# Mutating a nanobody against a GntR family regulator

The target is a GntR family transcriptional regulator from Actinomadura, possibly just one domain of it.

Target sequence: MLITIDETLNIPLADQIAAAVRGAVIRGDFAPGDRLPPAREVATALGVNLHTVLRGYQQLREEGLVDMRRGRATTIAASADAAGLAITEHIRSLVDLARRSGLDEHDLHTAISRAFGTT

Starting nanobody, 125 residues: QVQLQESGGGLVQAGGSLRLSCAASGRTDSIYFMGWFRQAPGKEREFVAAINWDSGRAKYVDSVKGRFTISRDNSKNTVYLEMNSLKPEDTAVYYCGALGLSLFPVSEPGSYDYWGQGTQVTVSS

The two are predicted to dock like this:
Amino acid sequence: MLITIDETLNIPLADQIAAAVRGAVIRGDFAPGDRLPPAREVATALGVNLHTVLRGYQQLREEGLVDMRRGRATTIAASADAAGLAITEHIRSLVDLARRSGLDEHDLHTAISRAFGTT
Amino acid sequence: QVQLQESGGGLVQAGGSLRLSCAASGRTDSIYFMGWFRQAPGKEREFVAAINWDSGRAKYVDSVKGRFTISRDNSKNTVYLEMNSLKPEDTAVYYCGALGLSLFPVSEPGSYDYWGQGTQVTVSS
Repeated sequence: MLITIDETLNIPLADQIAAAVRGAVIRGDFAPGDRLPPAREVATALGVNLHTVLRGYQQLREEGLVDMRRGRATTIAASADAAGLAITEHIRSLVDLARRSGLDEHDLHTAISRAFGTT
Repeated sequence: QVQLQESGGGLVQAGGSLRLSCAASGRTDSIYFMGWFRQAPGKEREFVAAINWDSGRAKYVDSVKGRFTISRDNSKNTVYLEMNSLKPEDTAVYYCGALGLSLFPVSEPGSYDYWGQGTQVTVSS
């Protein structure tokens, strides 16, 4: 399946690009030290503004997932933790589902505690 | 705009070895990953191995780890799959694929923009 940017979504394009990079790290397609595609090449391939791709890369840098330095290729940070990143993404999805279902934080704590107890 | 040509398939006894090659030509400067997939009769094309063209880092399906090695020679625009300790279960048509946008999952055939014609590997017991 191709990764696509969907301008009709109510998600900023930069956030979609950052999510695609996070997914690539979670899947193990990229590992610490690996170079990301140059932002200009991504912009051309996706048909989006270069500044949008750079904004997505900047967000990843602020999260500690990539190293962006002047005059150097953007790389996956040495401290990147694919397992921790995957857990964080699953928690985000869980919280979103809980909110749509009328569950609160206490309900989630109870469910998590129960899950640890059953296995 | 990228053309891929596989070679090196054939018939081999179980426990034997083969080396597959995939030569890329055309607009090869846009390739970020090269991958090997295989398709047995009646089955879907499945992931075998992929290599990051820039770093040389490889990824394998679990069933081939320790037996298969993917490598590349950037000067020849060629990727290789060295297959050792072959089993009858490895019998399939092996396809080389090229992925231009490296943000797509390397283990999904749908991520790949270009494909070779395939080369048959048959492992007899």

Numbering runs sequentially along each chain, not by an antibody scheme. The structures are predictions, and every outcome comes from comparing computed interfaces, not from measurement.

The starting binder uses all three CDR loops. In CDR1, Tyr32 meets the target's Pro37 and Glu41, and Phe33 rests on its Phe30. In CDR2, Asp54, Arg57 and Lys59 form salt bridges with the target's Arg35, Asp34 and Asp29, respectively. CDR3 lies along the target's N-terminus, Val21 and Arg27 to Phe30. Each round is compared with the reference, the best design so far.

## 1. What does F104D do in CDR3?

It scores above the starting design and becomes the reference. The binder's Phe104 packs against the target's Leu2 and Ile3. Aspartate keeps those contacts, adds Met1 and hydrogen-bonds to the backbone of Leu2 and Ile3. A carboxylate probably suits this loop because it can accept bonds from exposed backbone NH groups.

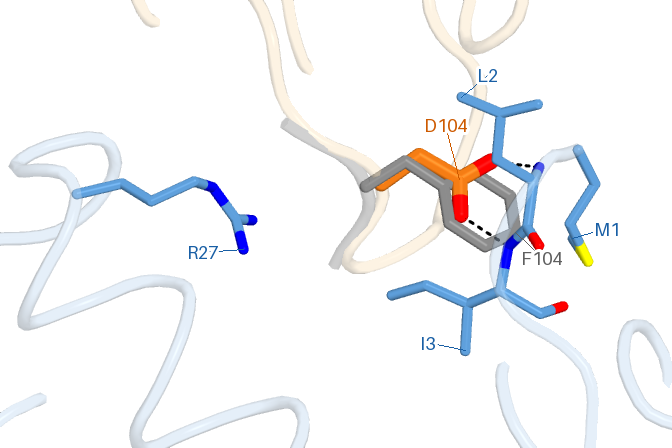
F104D beside the target's Met1, Leu2, Ile3 and Arg27, with the old side chain gray, the new one orange and target residues blue. Only one of the repeated predictions is pictured each time, with dashes for its possible hydrogen bonds; some don't hold up in repeat predictions, and the text doesn't count them.

## 2. How does L103V fare next door?

This mutation scores below the reference and is dropped. The binder's Leu103 packs on the target's Ala20, Val21, Phe30 and Pro37. Valine keeps the backbone bond to target Arg27 but trades Pro37 for Ile3, which binder Asp104 stops packing against. The shorter side chain may fit this hydrophobic patch less well.

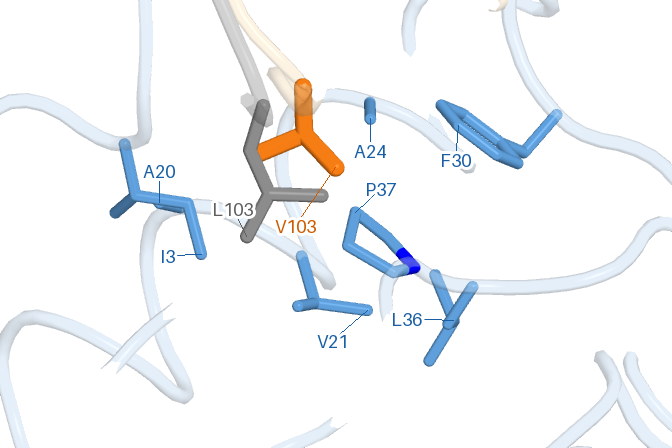
L103V among target residues including Ile3, Ala20, Val21, Phe30 and Pro37.

## 3. What follows from Y32W in CDR1?

The design scores above the reference, so Trp32 is carried forward. In the reference, Tyr32 touches the target's Phe30, Leu36 and Pro37 and bonds to the Leu36 backbone. Tryptophan gives up that bond and Phe30 but lies along target Arg35 through Pro38. Its broader ring seems to cover this loop better.

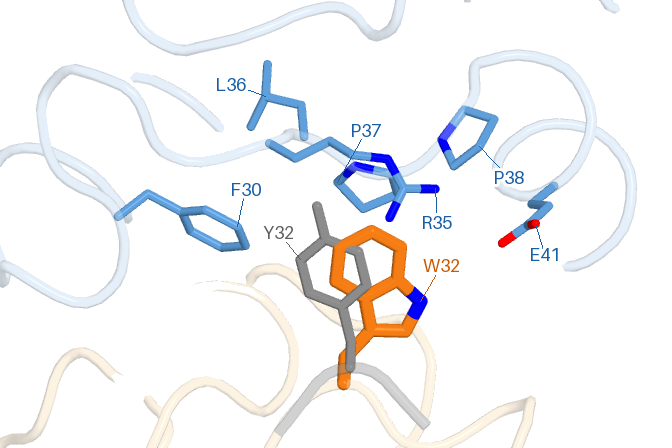
Y32W with the target's Phe30, Arg35 to Pro38, and Glu41.

## 4. What happens with L103I, D104F and P105N together?

The trio scores far below the reference. Binder Ile103 only grazes the target's Leu2 and Ile3, losing leucine's hydrophobic patch. The backbone bond to target Arg27 now comes from Phe104, while Asn105 packs on Arg27 as proline did. CDR3 appears to have slipped, though no one mutation can be blamed.

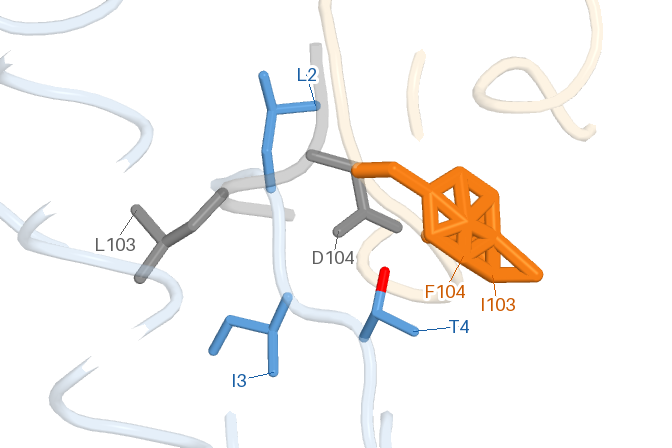
L103I and D104F near the target's Leu2, Ile3 and Thr4, with the old binder laid onto the new pose.

## 5. And F33M, D54E and D104I?

These score far below the reference, and no reliable binding pose is predicted. The original residues rest on the target's Phe30, pair with its Arg35 and touch its Leu2, respectively. With all three CDRs altered at once, the cause cannot be located.

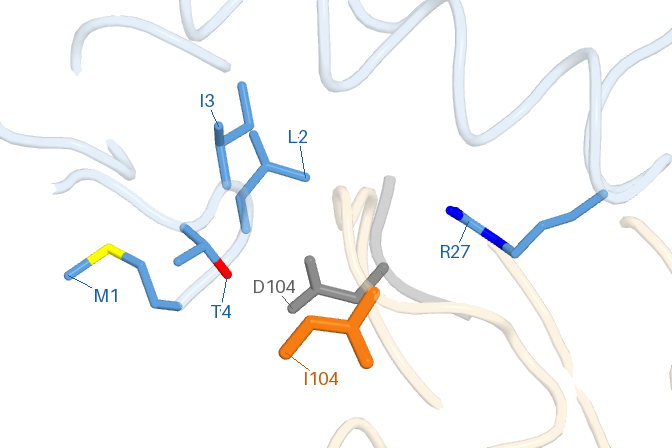
D104I near the target's Met1 to Thr4 and Arg27, with the variant laid onto the earlier design's pose.

## 6. What is the effect of L101N in CDR3?

It scores level with the reference, which stays unchanged. The binder's Leu101 packs on the target's Leu2, Glu41 and Val42, whereas the polar asparagine just brushes its Ala45. Leucine's packing here apparently contributes little.

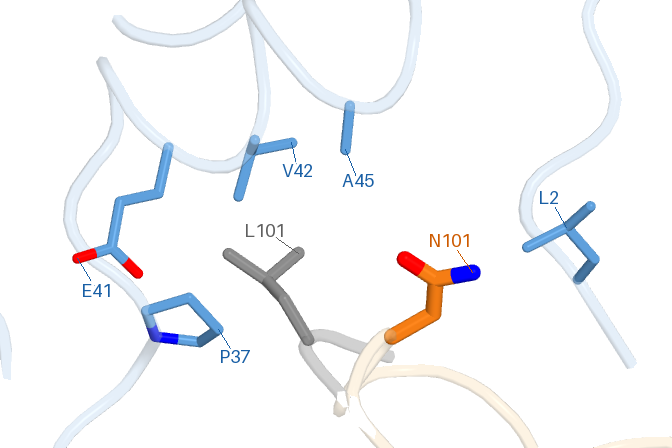
L101N with the target's Leu2, Pro37, Glu41, Val42 and Ala45.

## 7. Where does F33R leave the design?

Above the reference, and Arg33 is kept. The binder gives up ring packing on the target's Phe30 for a hydrogen bond to the backbone of its Asp29. Binder Arg57 also gains a bond to the target's Gly28 backbone, although Trp32 loses target Pro37. Arginine's long, hydrogen-donating side chain plausibly suits the carbonyls of this loop.

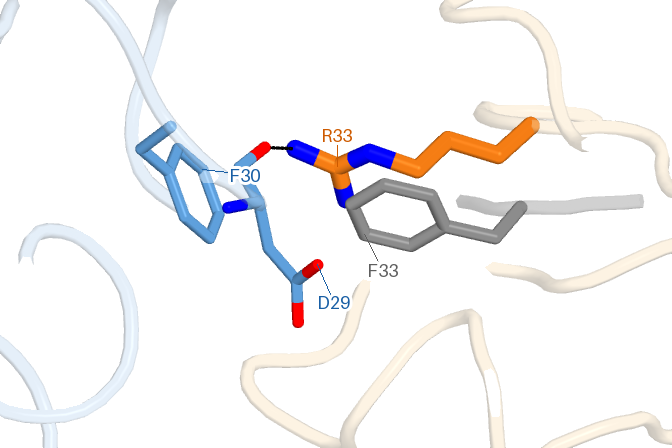
F33R beside the target's Asp29 and Phe30.

## 8. How does L103V do with Trp32 and Arg33 present?

This time it scores far below the reference. Binder Val103 still touches the target's Phe30 and Pro37 and bonds to Arg27, but swaps Val21 for Ile3, Ala20 and Ala24. Touching more residues is evidently no substitute for fit, though the contacts do not explain the size of the drop.

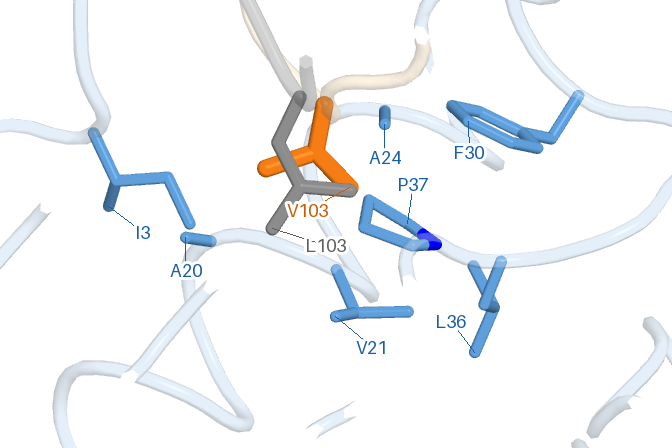
L103V among target residues including Ile3, Ala20, Val21, Ala24, Phe30 and Pro37.

## 9. What comes of R57K, L103F and P105L?

The combination scores far below the reference, with no dependable pose. In the reference, binder Arg57 links the target's Gly28 and Asp34, Leu103 occupies the hydrophobic patch and Pro105 rests on target Arg27. Fewer hydrogen-bond donors, a bulkier ring or a looser loop could each be responsible.

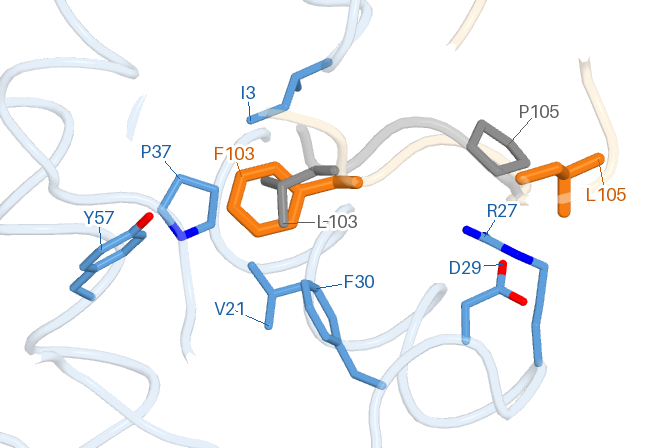
L103F and P105L near target residues including Val21, Arg27, Phe30 and Pro37.

## 10. What about L103A alone?

Alanine scores far below the reference and leaves the pose uncertain. A methyl group is unlikely to span the target's Val21, Phe30 and Pro37 as the binder's leucine does. Together with the valine rounds, this suggests that Leu103 is an anchor whose length matters.

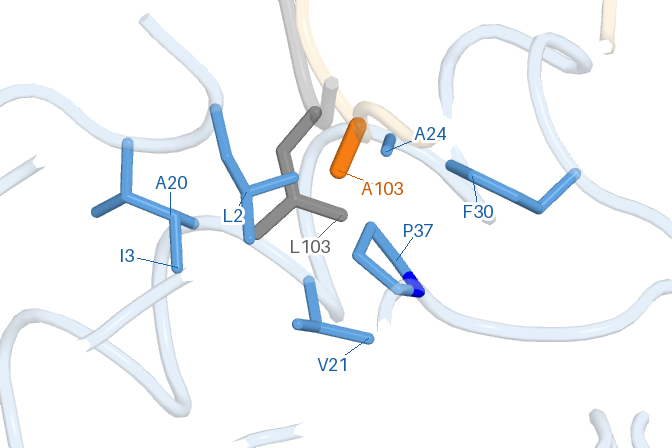
L103A with target residues including Val21, Phe30 and Pro37.

## 11. How does R33P compare?

Proline scores far below the reference. It packs on the target's Phe30 but loses arginine's bond to the Asp29 backbone. Binder Asp104 also loses its bonds to target Leu2 and Ile3. New contacts, including a salt bridge from binder Arg27 to target Glu41, do not compensate. Proline may distort CDR1 and shift the whole binder.

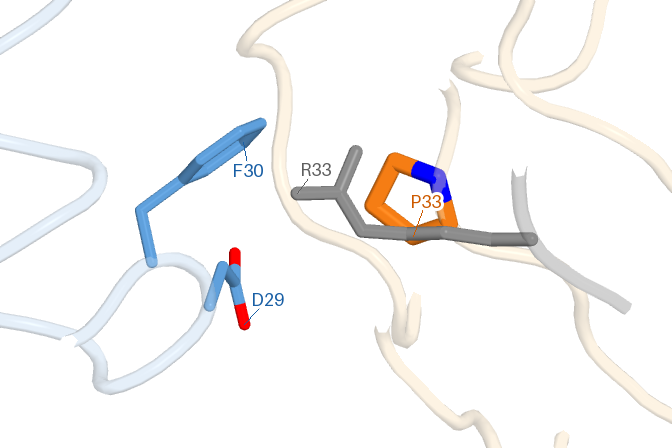
R33P beside the target's Asp29 and Phe30.

## 12. What does D104F do by itself?

Restoring the starting residue scores far below the reference. Binder Phe104 packs on the target's Ile3 but loses Met1 and both backbone bonds, to Leu2 and Ile3. This mirrors round 1 and supports the inference that those hydrogen bonds are worth more than an aromatic ring.

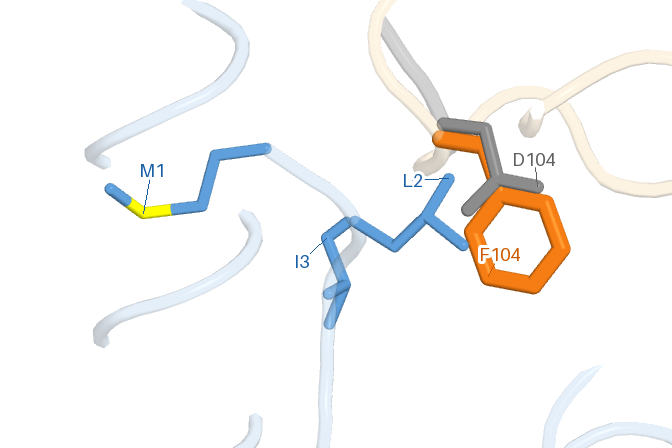
D104F beside the target's Met1, Leu2 and Ile3.

## 13. What does V106A change in CDR3?

The design scores far below the reference. Binder Ala106 keeps the backbone hydrogen bond to the target's Asp29 but lacks valine's packing against it. The two missing methyl groups may shield that bond or steady the loop.

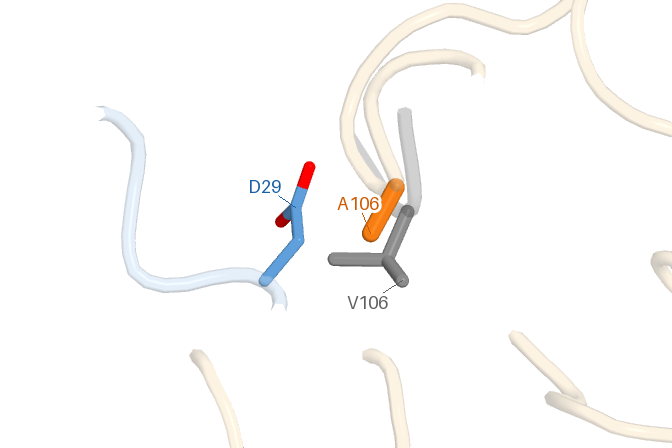
V106A beside the target's Asp29.

## 14. How do S30G, L101W and S102A fare together?

They score above the reference, and all three are carried forward. Binder Leu101 touches only target Pro37 in the reference. Trp101 reaches Met1 and the helical Val42, Ala45 and Leu46, and bonds to the Ile3 backbone. Ala102 turns serine's glancing contacts into packing on target Pro37, which Leu103 relinquishes. Binder Trp32 gains that proline too, plus a bond to target Glu41.

Binder position 30 makes no steady contact either way. Tryptophan is a plausible contributor, but the credit belongs to the set.

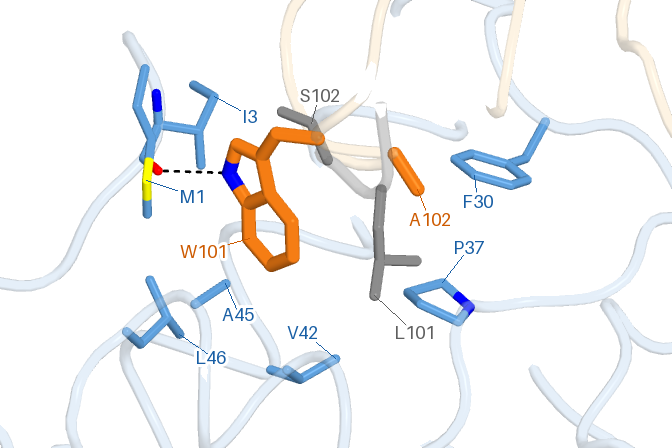
L101W and S102A near target residues including Met1, Ile3, Pro37, Val42, Ala45 and Leu46, with the old binder laid onto the new pose.

## 15. What is the result of K59Q in CDR2?

It scores about even with the reference, so Lys59 stays. Lysine forms a salt bridge with the target's Asp29 and bonds to its Arg27 backbone. Glutamine hydrogen-bonds to Asp29 and the Gly28 backbone instead. A neutral donor seems sufficient here.

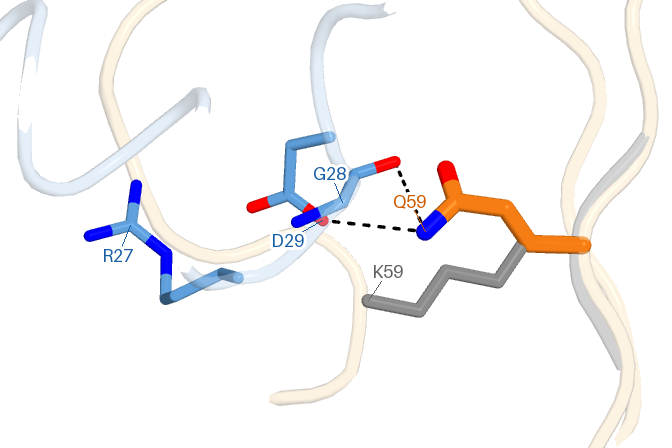
K59Q with the target's Arg27, Gly28 and Asp29.

## 16. What happens with D54W, G100L and S111I?

The set scores far below the reference, and no trustworthy pose emerges. Binder Asp54 pairs with the target's Arg35, while Gly100 and Ser111 only skim its Glu41 and Leu2. Losing the salt bridge or crowding CDR3 could explain this, but the effects cannot be separated.

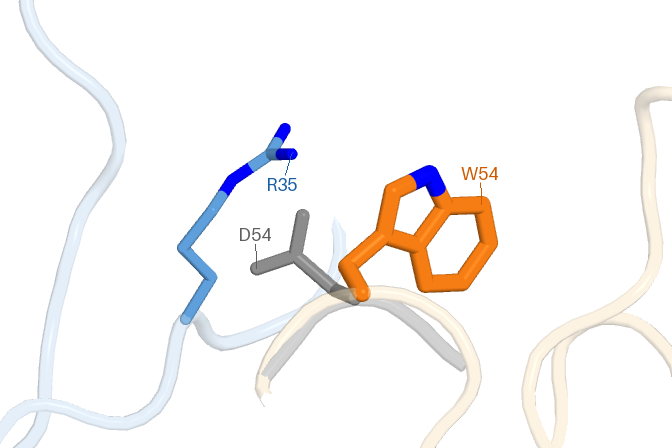
D54W near the target's Arg35, with the variant laid onto the earlier design's pose.

## What does this target want from a binder?

The best design comes from round 14 and carries S30G, Y32W, F33R, L101W, S102A and F104D. It scores far above the start, with a confidently predicted interface.

Final sequence: QVQLQESGGGLVQAGGSLRLSCAASGRTDGIWRMGWFRQAPGKEREFVAAINWDSGRAKYVDSVKGRFTISRDNSKNTVYLEMNSLKPEDTAVYYCGALGWALDPVSEPGSYDYWGQGTQVTVSS

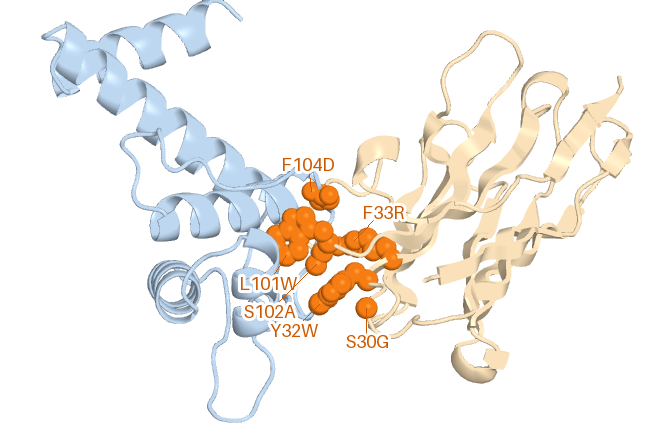
The final complex, with the target pale blue, the binder pale orange and side chains that differ from the start as orange spheres.

In CDR3, the predictions favor Leu103 against the target's Val21 and Phe30, Asp104 bonding to its N-terminal backbone, and Val106 covering its Asp29. Trp101 and Ala102 are favored as part of a set. In CDR1, they favor a broad ring at 32 along the target's Arg35 to Pro37, and arginine at 33 bonding to its Asp29 backbone. In CDR2, Asp54 and Arg57 supply complementary charges, although neither is tested alone, and position 59 accepts lysine or glutamine.

The predictions disfavor shortening binder residues 103 or 106, phenylalanine at 104 and proline at 33. Overall, they favor well-fitted hydrophobic side chains alongside polar ones that reach the target's exposed loop backbone.